# Fitting a helical minibinder to the GspE N-terminal domain

The starting design was a 94-residue minibinder built from three helices, and it had no dependable placement on its target, a bacterial protein containing the N-terminal domain of the type II secretion protein GspE. Every structure and binding outcome described here was computed, not measured.

Target: MVKHRFGQFLVSKGIVDEEAIVKALNFQRQQSLPIGQLALTKRKLTVKQVFTILNAQIDSPKPFGEIAVELGYLTTQEVRKLLELQSQKRPFLGEILVNMEKITEEQLNSLLVEFGRKMADIP

Starting binder: SEEFESIKEVVEIYAKFLDQIEEKVKKRLSEEEFQKFEARFQKGVRIFEKIEEQYDDDDDDDDDDIIYVLSFLFFFLSDMVQDIKDEIRKIKSR

Each variant was made from the best design so far, called the template, and compared with it.

## The binder's helices and N-terminal loop

The first variant changed Lys24 to Ala in the first helix and Val81 to Ile in the third. Its affinity was estimated to be lower than the template's. It removed a positive charge and enlarged a hydrophobic side chain, but neither design had a reliable pose to explain the drop.

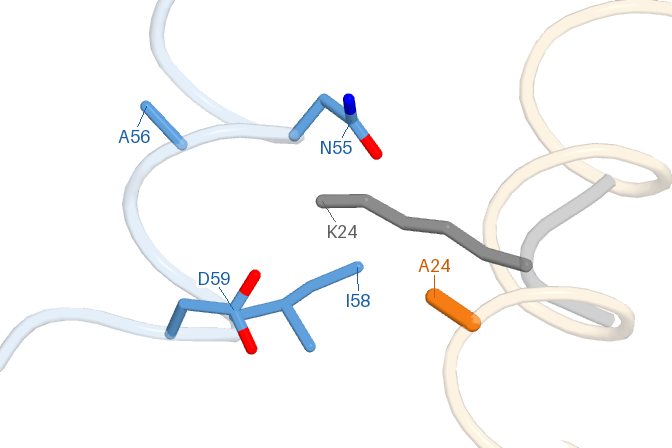
Lys24 to Ala near the target's Asn55, Ile58 and Asp59, with the old side chain gray, the new one orange and target residues blue. Here and below, any dashes link polar atoms that lie close in one sampled model; the text follows the consensus of the predictions, so the two can differ.

With Glu5 to Arg in the N-terminal loop and Gln20 to Phe in the first helix, the binder was expected to bind less tightly. A charge was reversed and an amide became an aromatic ring, with no trustworthy contacts before or after.

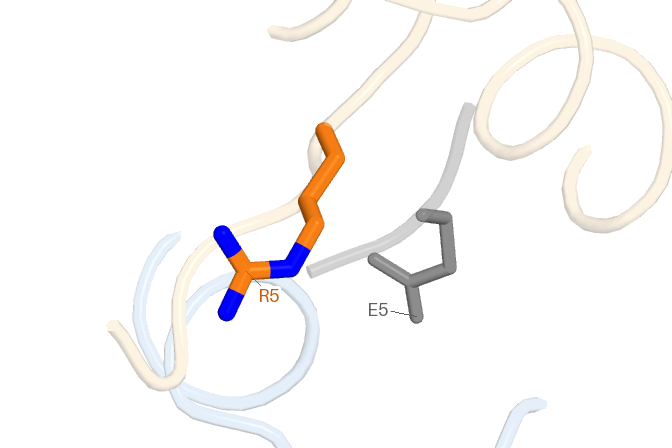
Glu5 to Arg, with the old binder overlaid on the new pose and no target residue close enough to draw.

Changing Ile13 to Thr in the first helix and Ile67 to Glu in the third left predicted binding about the same. Both sites became more polar, and the placement stayed uncertain.

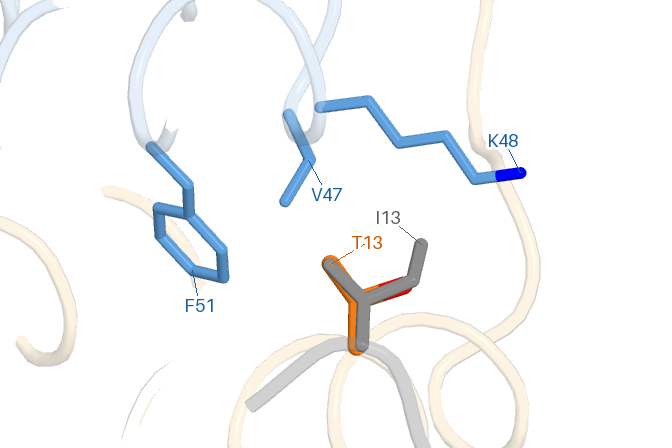
Ile13 to Thr near the target's Val47, Lys48 and Phe51, with the old binder overlaid on the new pose.

For Phe4 to Leu with Ser6 to Ala, estimated affinity fell below the template's. The N-terminal loop lost a ring and a hydroxyl group without finding a definite docking site.

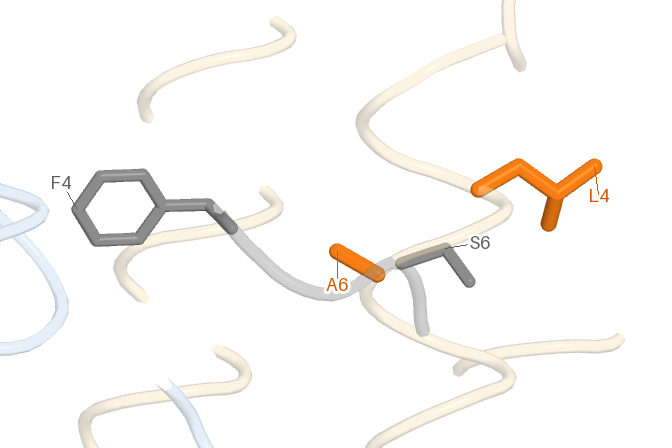
Phe4 to Leu and Ser6 to Ala, with the old binder overlaid on the new pose and no target residue within drawing range.

Pairing Phe4 to Leu with Lys43 to Glu, a charge reversal in the second helix, was expected to loosen binding. The pose remained unresolved. Leu4 was common to both weaker variants, but was never tested alone.

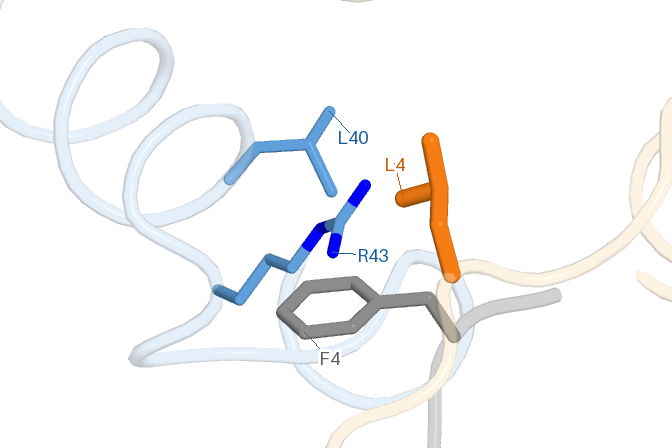
Phe4 to Leu near the target's Leu40 and Arg43, with the old binder overlaid on the new pose.

With Ile21 to Ser and Ile84 to Val, the model suggested poorer binding. Trimming hydrophobic side chains on the first and third helices may have cost packing, though no reliable contacts confirmed this.

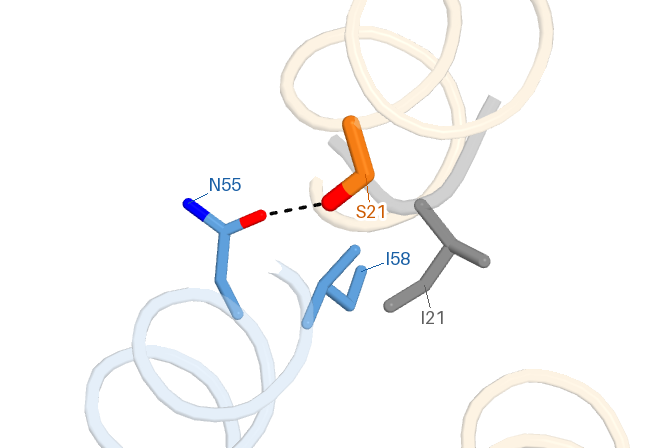
Ile21 to Ser near the target's Asn55 and Ile58, with the old binder overlaid on the new pose.

The Ser71 to Gly variant's estimated affinity was close to the template's. Serine had no assignable partner, while glycine left this spot on the third helix without a side chain and just grazed the target's Gln37.

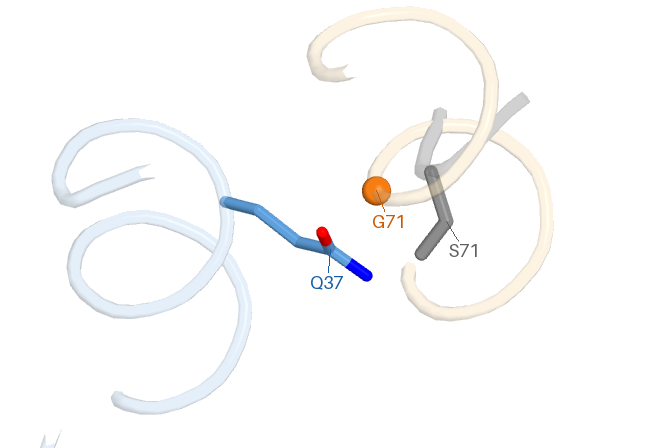
Ser71 to Gly beside the target's Gln37.

With Tyr14 to Trp, the binder was expected to bind about as tightly. The larger ring on the first helix did nothing to settle the pose.

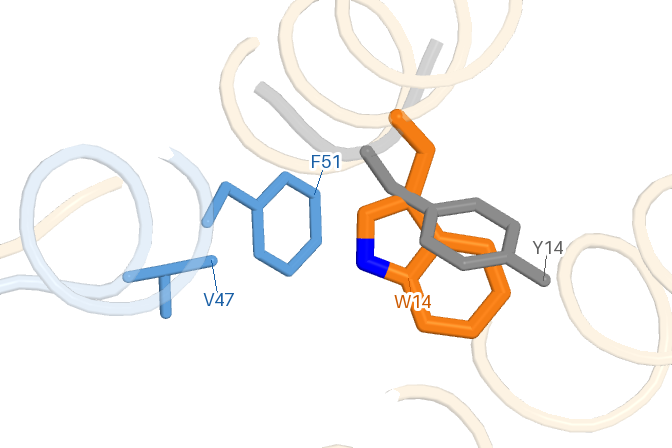
Tyr14 to Trp near the target's Val47 and Phe51, with the old binder overlaid on the new pose.

Changing Ile84 to Leu and Lys85 to His, late in the third helix, gave weaker predicted binding. Histidine is shorter than lysine and mostly uncharged, but the uncertain pose left the cause open.

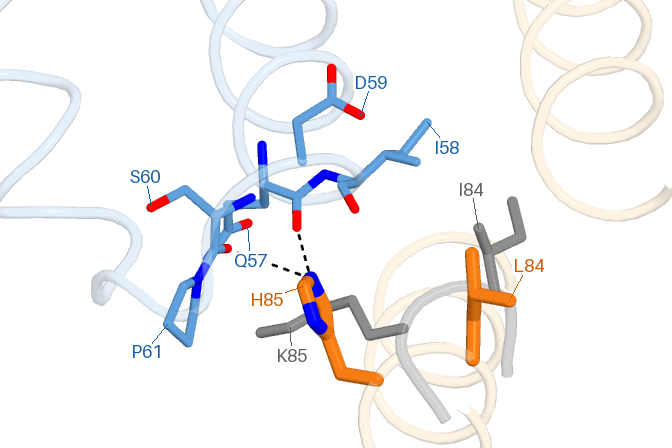
Ile84 to Leu and Lys85 to His near the target's Gln57 through Pro61.

## The target's helix from Val47 to Asp59

The variant carrying Ile13 to Trp and Phe17 to Tyr had a lower estimated affinity than the template. These positions lie one turn apart on the first helix, so enlarging both might have crowded that face, although no dependable pose showed it.

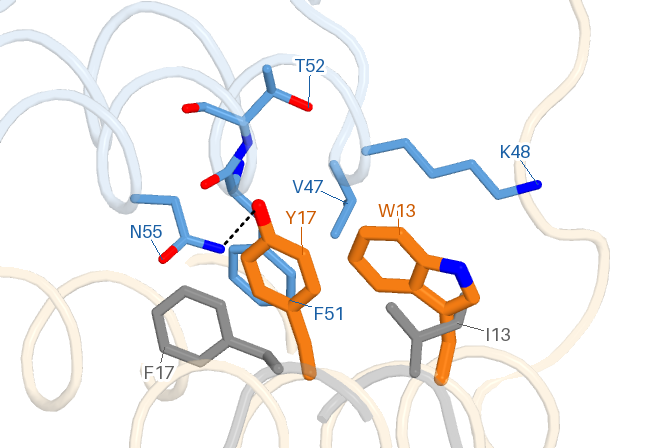
Ile13 to Trp and Phe17 to Tyr near the target's Val47, Phe51 and Asn55, with the old binder overlaid on the new pose.

With Arg28 to Asn, the binder was expected to bind less tightly. The end of the first helix lost a long, positive side chain, and again there were no firm contacts to interpret.

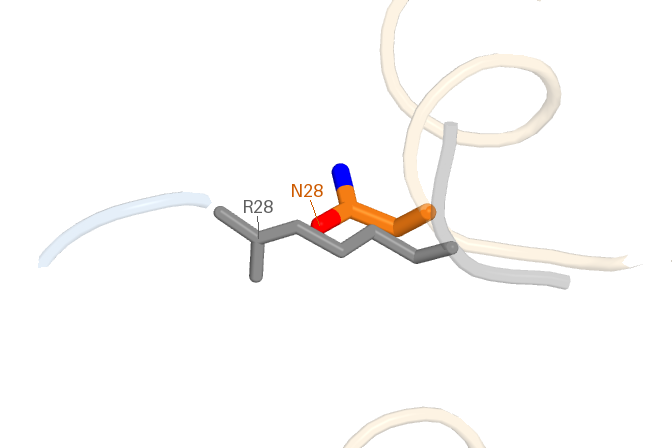
Arg28 to Asn, with the old binder overlaid on the new pose and no target residue near enough to show.

Changing Ile13 to Leu improved predicted binding, and this variant became the template. The binder now had a credible pose, with Leu13 resting against the target's Lys48 and Phe51. Leucine branches farther from the backbone than isoleucine or threonine, which suits a helix, and it is smaller than tryptophan. That combination may have let it fit against the phenyl ring and the lysine's hydrocarbon stem.

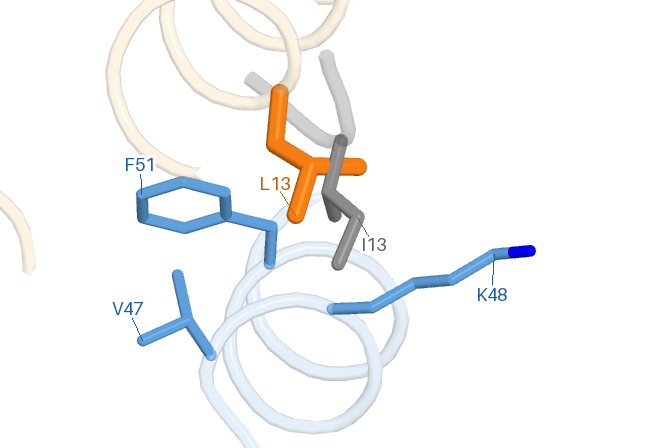
Ile13 to Leu beside the target's Val47, Lys48 and Phe51.

For Glu5 to Gln with Gln20 to Arg, estimated affinity was far below the template's. Glu5 had leaned on the target's Val47 and hydrogen-bonded to the backbone of Val47 and Lys48, while the binder's Gln20 had hydrogen-bonded to the target's Asn55. The variant lost its defined pose. A carboxylate suits the exposed backbone NH groups at the start of a helix, so neutralizing it may have hurt, but Arg20 could equally have been responsible.

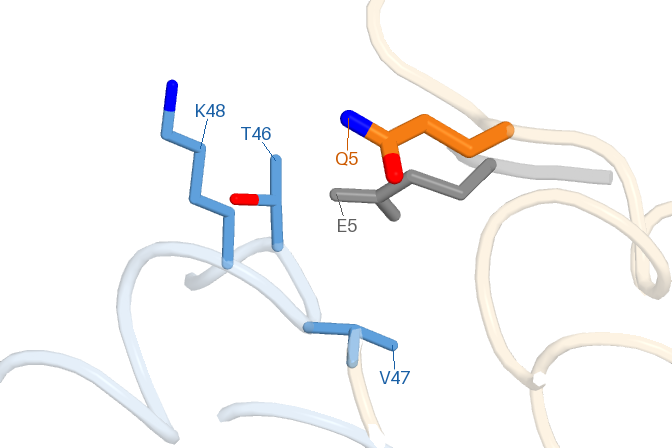
Glu5 to Gln near the target's Thr46, Val47 and Lys48, with the variant overlaid on the template's pose.

## The surface around the target's Gln37

With Phe72 to Tyr and Phe75 to Tyr, the binder was expected to bind about as tightly as the template. Position 72 traded a light touch on the target's Gln37 for one on Asn99. Phe75 had packed against the target's Pro34 and Gln37, whereas Tyr75 met Phe27, Pro34 and Asn99. The binder's Ile67 also left the target's Arg43. The hydroxyls seemed to rearrange contacts without net benefit, and neither was kept.

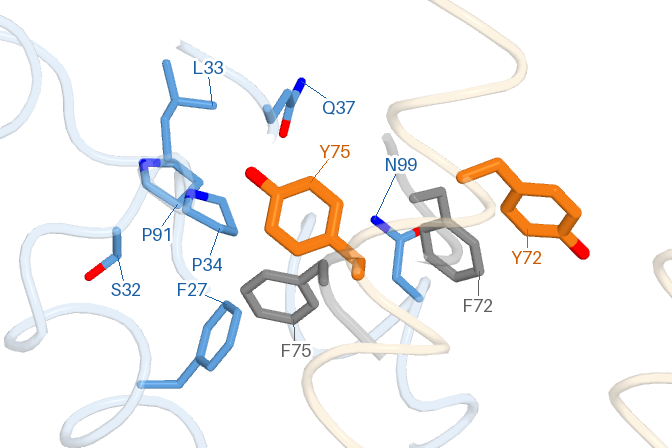
Phe72 to Tyr and Phe75 to Tyr near the target's Phe27, Pro34, Gln37 and Asn99.

Changing Phe4 to Gln and Ser71 to Leu made modelled binding poorer. Phe4 had lain against the target's Arg43. Ser71 had nestled against the target's Gln37, bonding to it through the binder's backbone, and had hydrogen-bonded to Thr41. No reliable pose survived. Since glycine had been tolerated at 71 in the starting design, leucine's bulk was a plausible problem, as was losing the ring at 4.

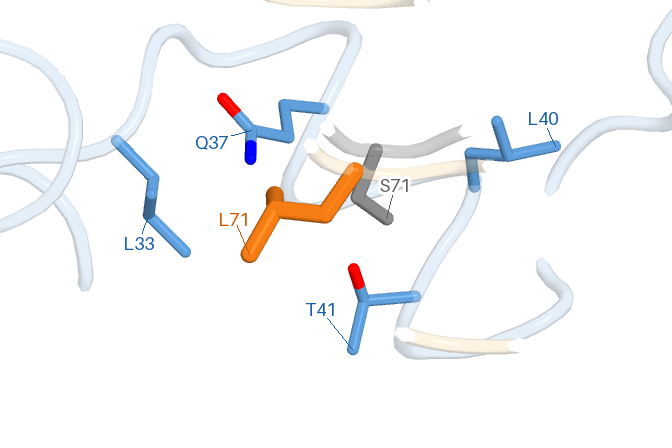
Ser71 to Leu near the target's Gln37, Leu40 and Thr41, with the variant overlaid on the template's pose.

The variant with Arg28 to Lys and Phe74 to Val had a higher estimated affinity and became the template. Lys28 kept arginine's salt bridge to the target's Asp59, something the earlier asparagine could not form, and added packing against Ile58 and Asp59. Val74 retained phenylalanine's contacts with the target's Gly36, Gln37 and Val50 but gave up Pro34 and Leu54.

The pose shifted too: the binder's Phe75 reached the target's Pro91 and Asn99, Glu5 met Thr46, and Ile67 left Arg43. A smaller residue at 74 may have let the helix reseat, although the two changes were not separated.

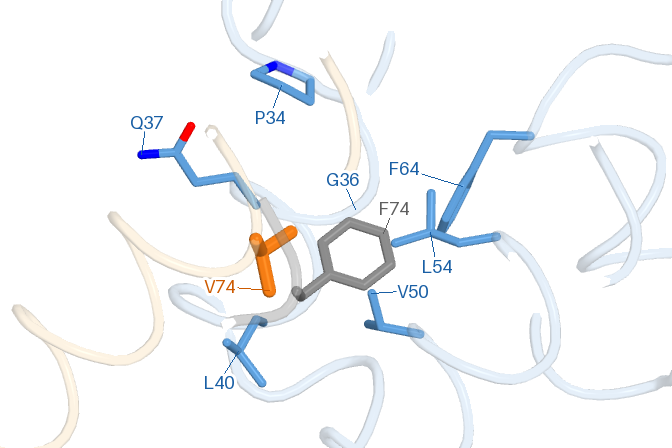
Phe74 to Val among the target's Pro34, Gly36, Gln37, Val50 and Leu54.

## The hydrophobic face around the target's Val47 and Phe51

With Leu70 to Ala and Asp86 to Lys, both in the third helix, the binder was expected to bind much more tightly, and both changes were carried forward. Leu70 had pressed against the target's Leu40 and Val47, which alanine only brushed. Position 86 had no consistent target contact with either charge.

Elsewhere, the binder's Phe4 gained the target's Val47, Phe17 gained Thr52, and Gln54 gained Glu106, while Glu5 lost its hold on Thr46 and Val47. Removing bulk may have let other parts settle closer, but the charge reversal could also have contributed.

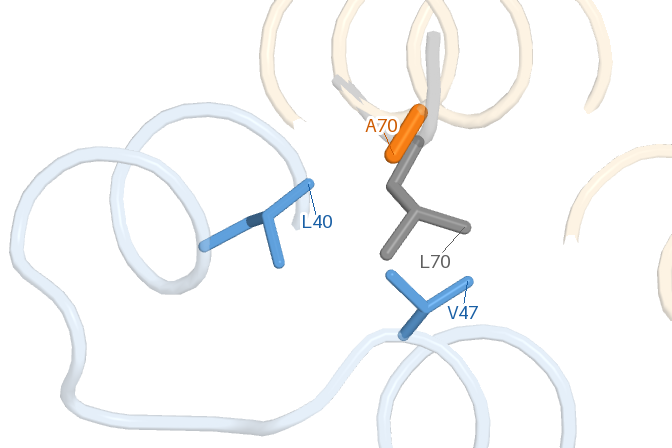
Leu70 to Ala beside the target's Leu40 and Val47.

Changing Phe17 to Asp made predicted binding far weaker. The ring had packed against the target's Phe51, Thr52 and Asn55, and with aspartate the pose became undefined. A short, charged side chain probably could not cover that surface and was costly to bury.

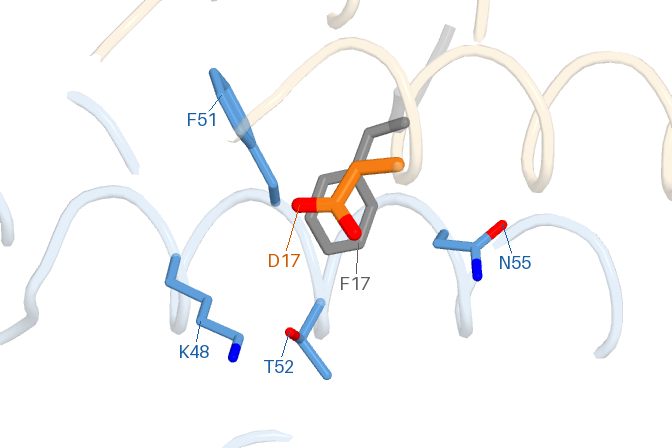
Phe17 to Asp near the target's Phe51, Thr52 and Asn55, with the variant overlaid on the template's pose.

## What this target wants from a binder

The best design carried Ile13 to Leu, Arg28 to Lys, Leu70 to Ala, Phe74 to Val and Asp86 to Lys. It had a confidently modelled interface and far better predicted binding than the start.

Final binder: SEEFESIKEVVELYAKFLDQIEEKVKKKLSEEEFQKFEARFQKGVRIFEKIEEQYDDDDDDDDDDIIYVASFLVFFLSDMVQDIKKEIRKIKSR

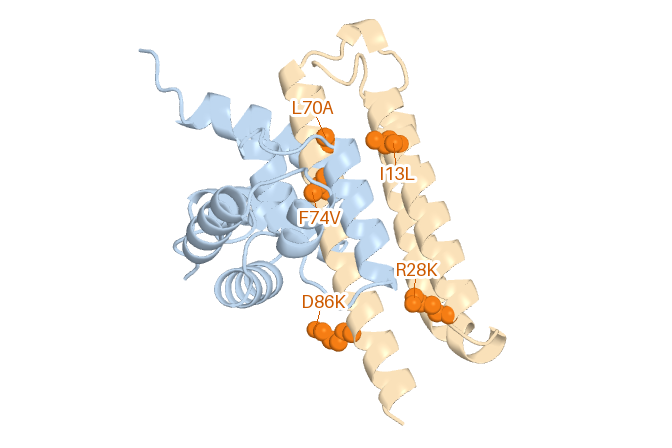
The final complex, with the target pale blue, the binder pale orange and the changed side chains as orange spheres.

The predictions favored hydrophobic cover for the target's Phe51, Leu54 and Ile58. The binder's Leu13, Tyr14, Phe17, Val74 and Leu77 surrounded Phe51, and its Ile21 and Val81 met Ile58. Leucine at 13 and phenylalanine at 17 had the clearest support, each from a single change.

Along the third helix, the models favored small side chains facing the target's Gln37 and Leu40: Ala70, Ser71 and Val74, though the evidence came from paired changes. Beside them, the binder's Phe75 spanned the target's Pro34, Pro91 and Asn99.

Polar contacts ringed this center. The binder's Lys24 and Lys28 formed salt bridges with the target's Asp59, and its Arg46 with Glu101. Its Lys43 and Asp79 hydrogen-bonded to the target's Asn99, and its Lys85 to the backbone at Gln57 and Ser60.

The predictions argued most directly against an acid at binder position 17 and against replacing the long, positive residue at 28 with asparagine. More tentatively, they disfavored bulk at 70, 71 and 74, and removing the positive charges at 24, 43 and 85.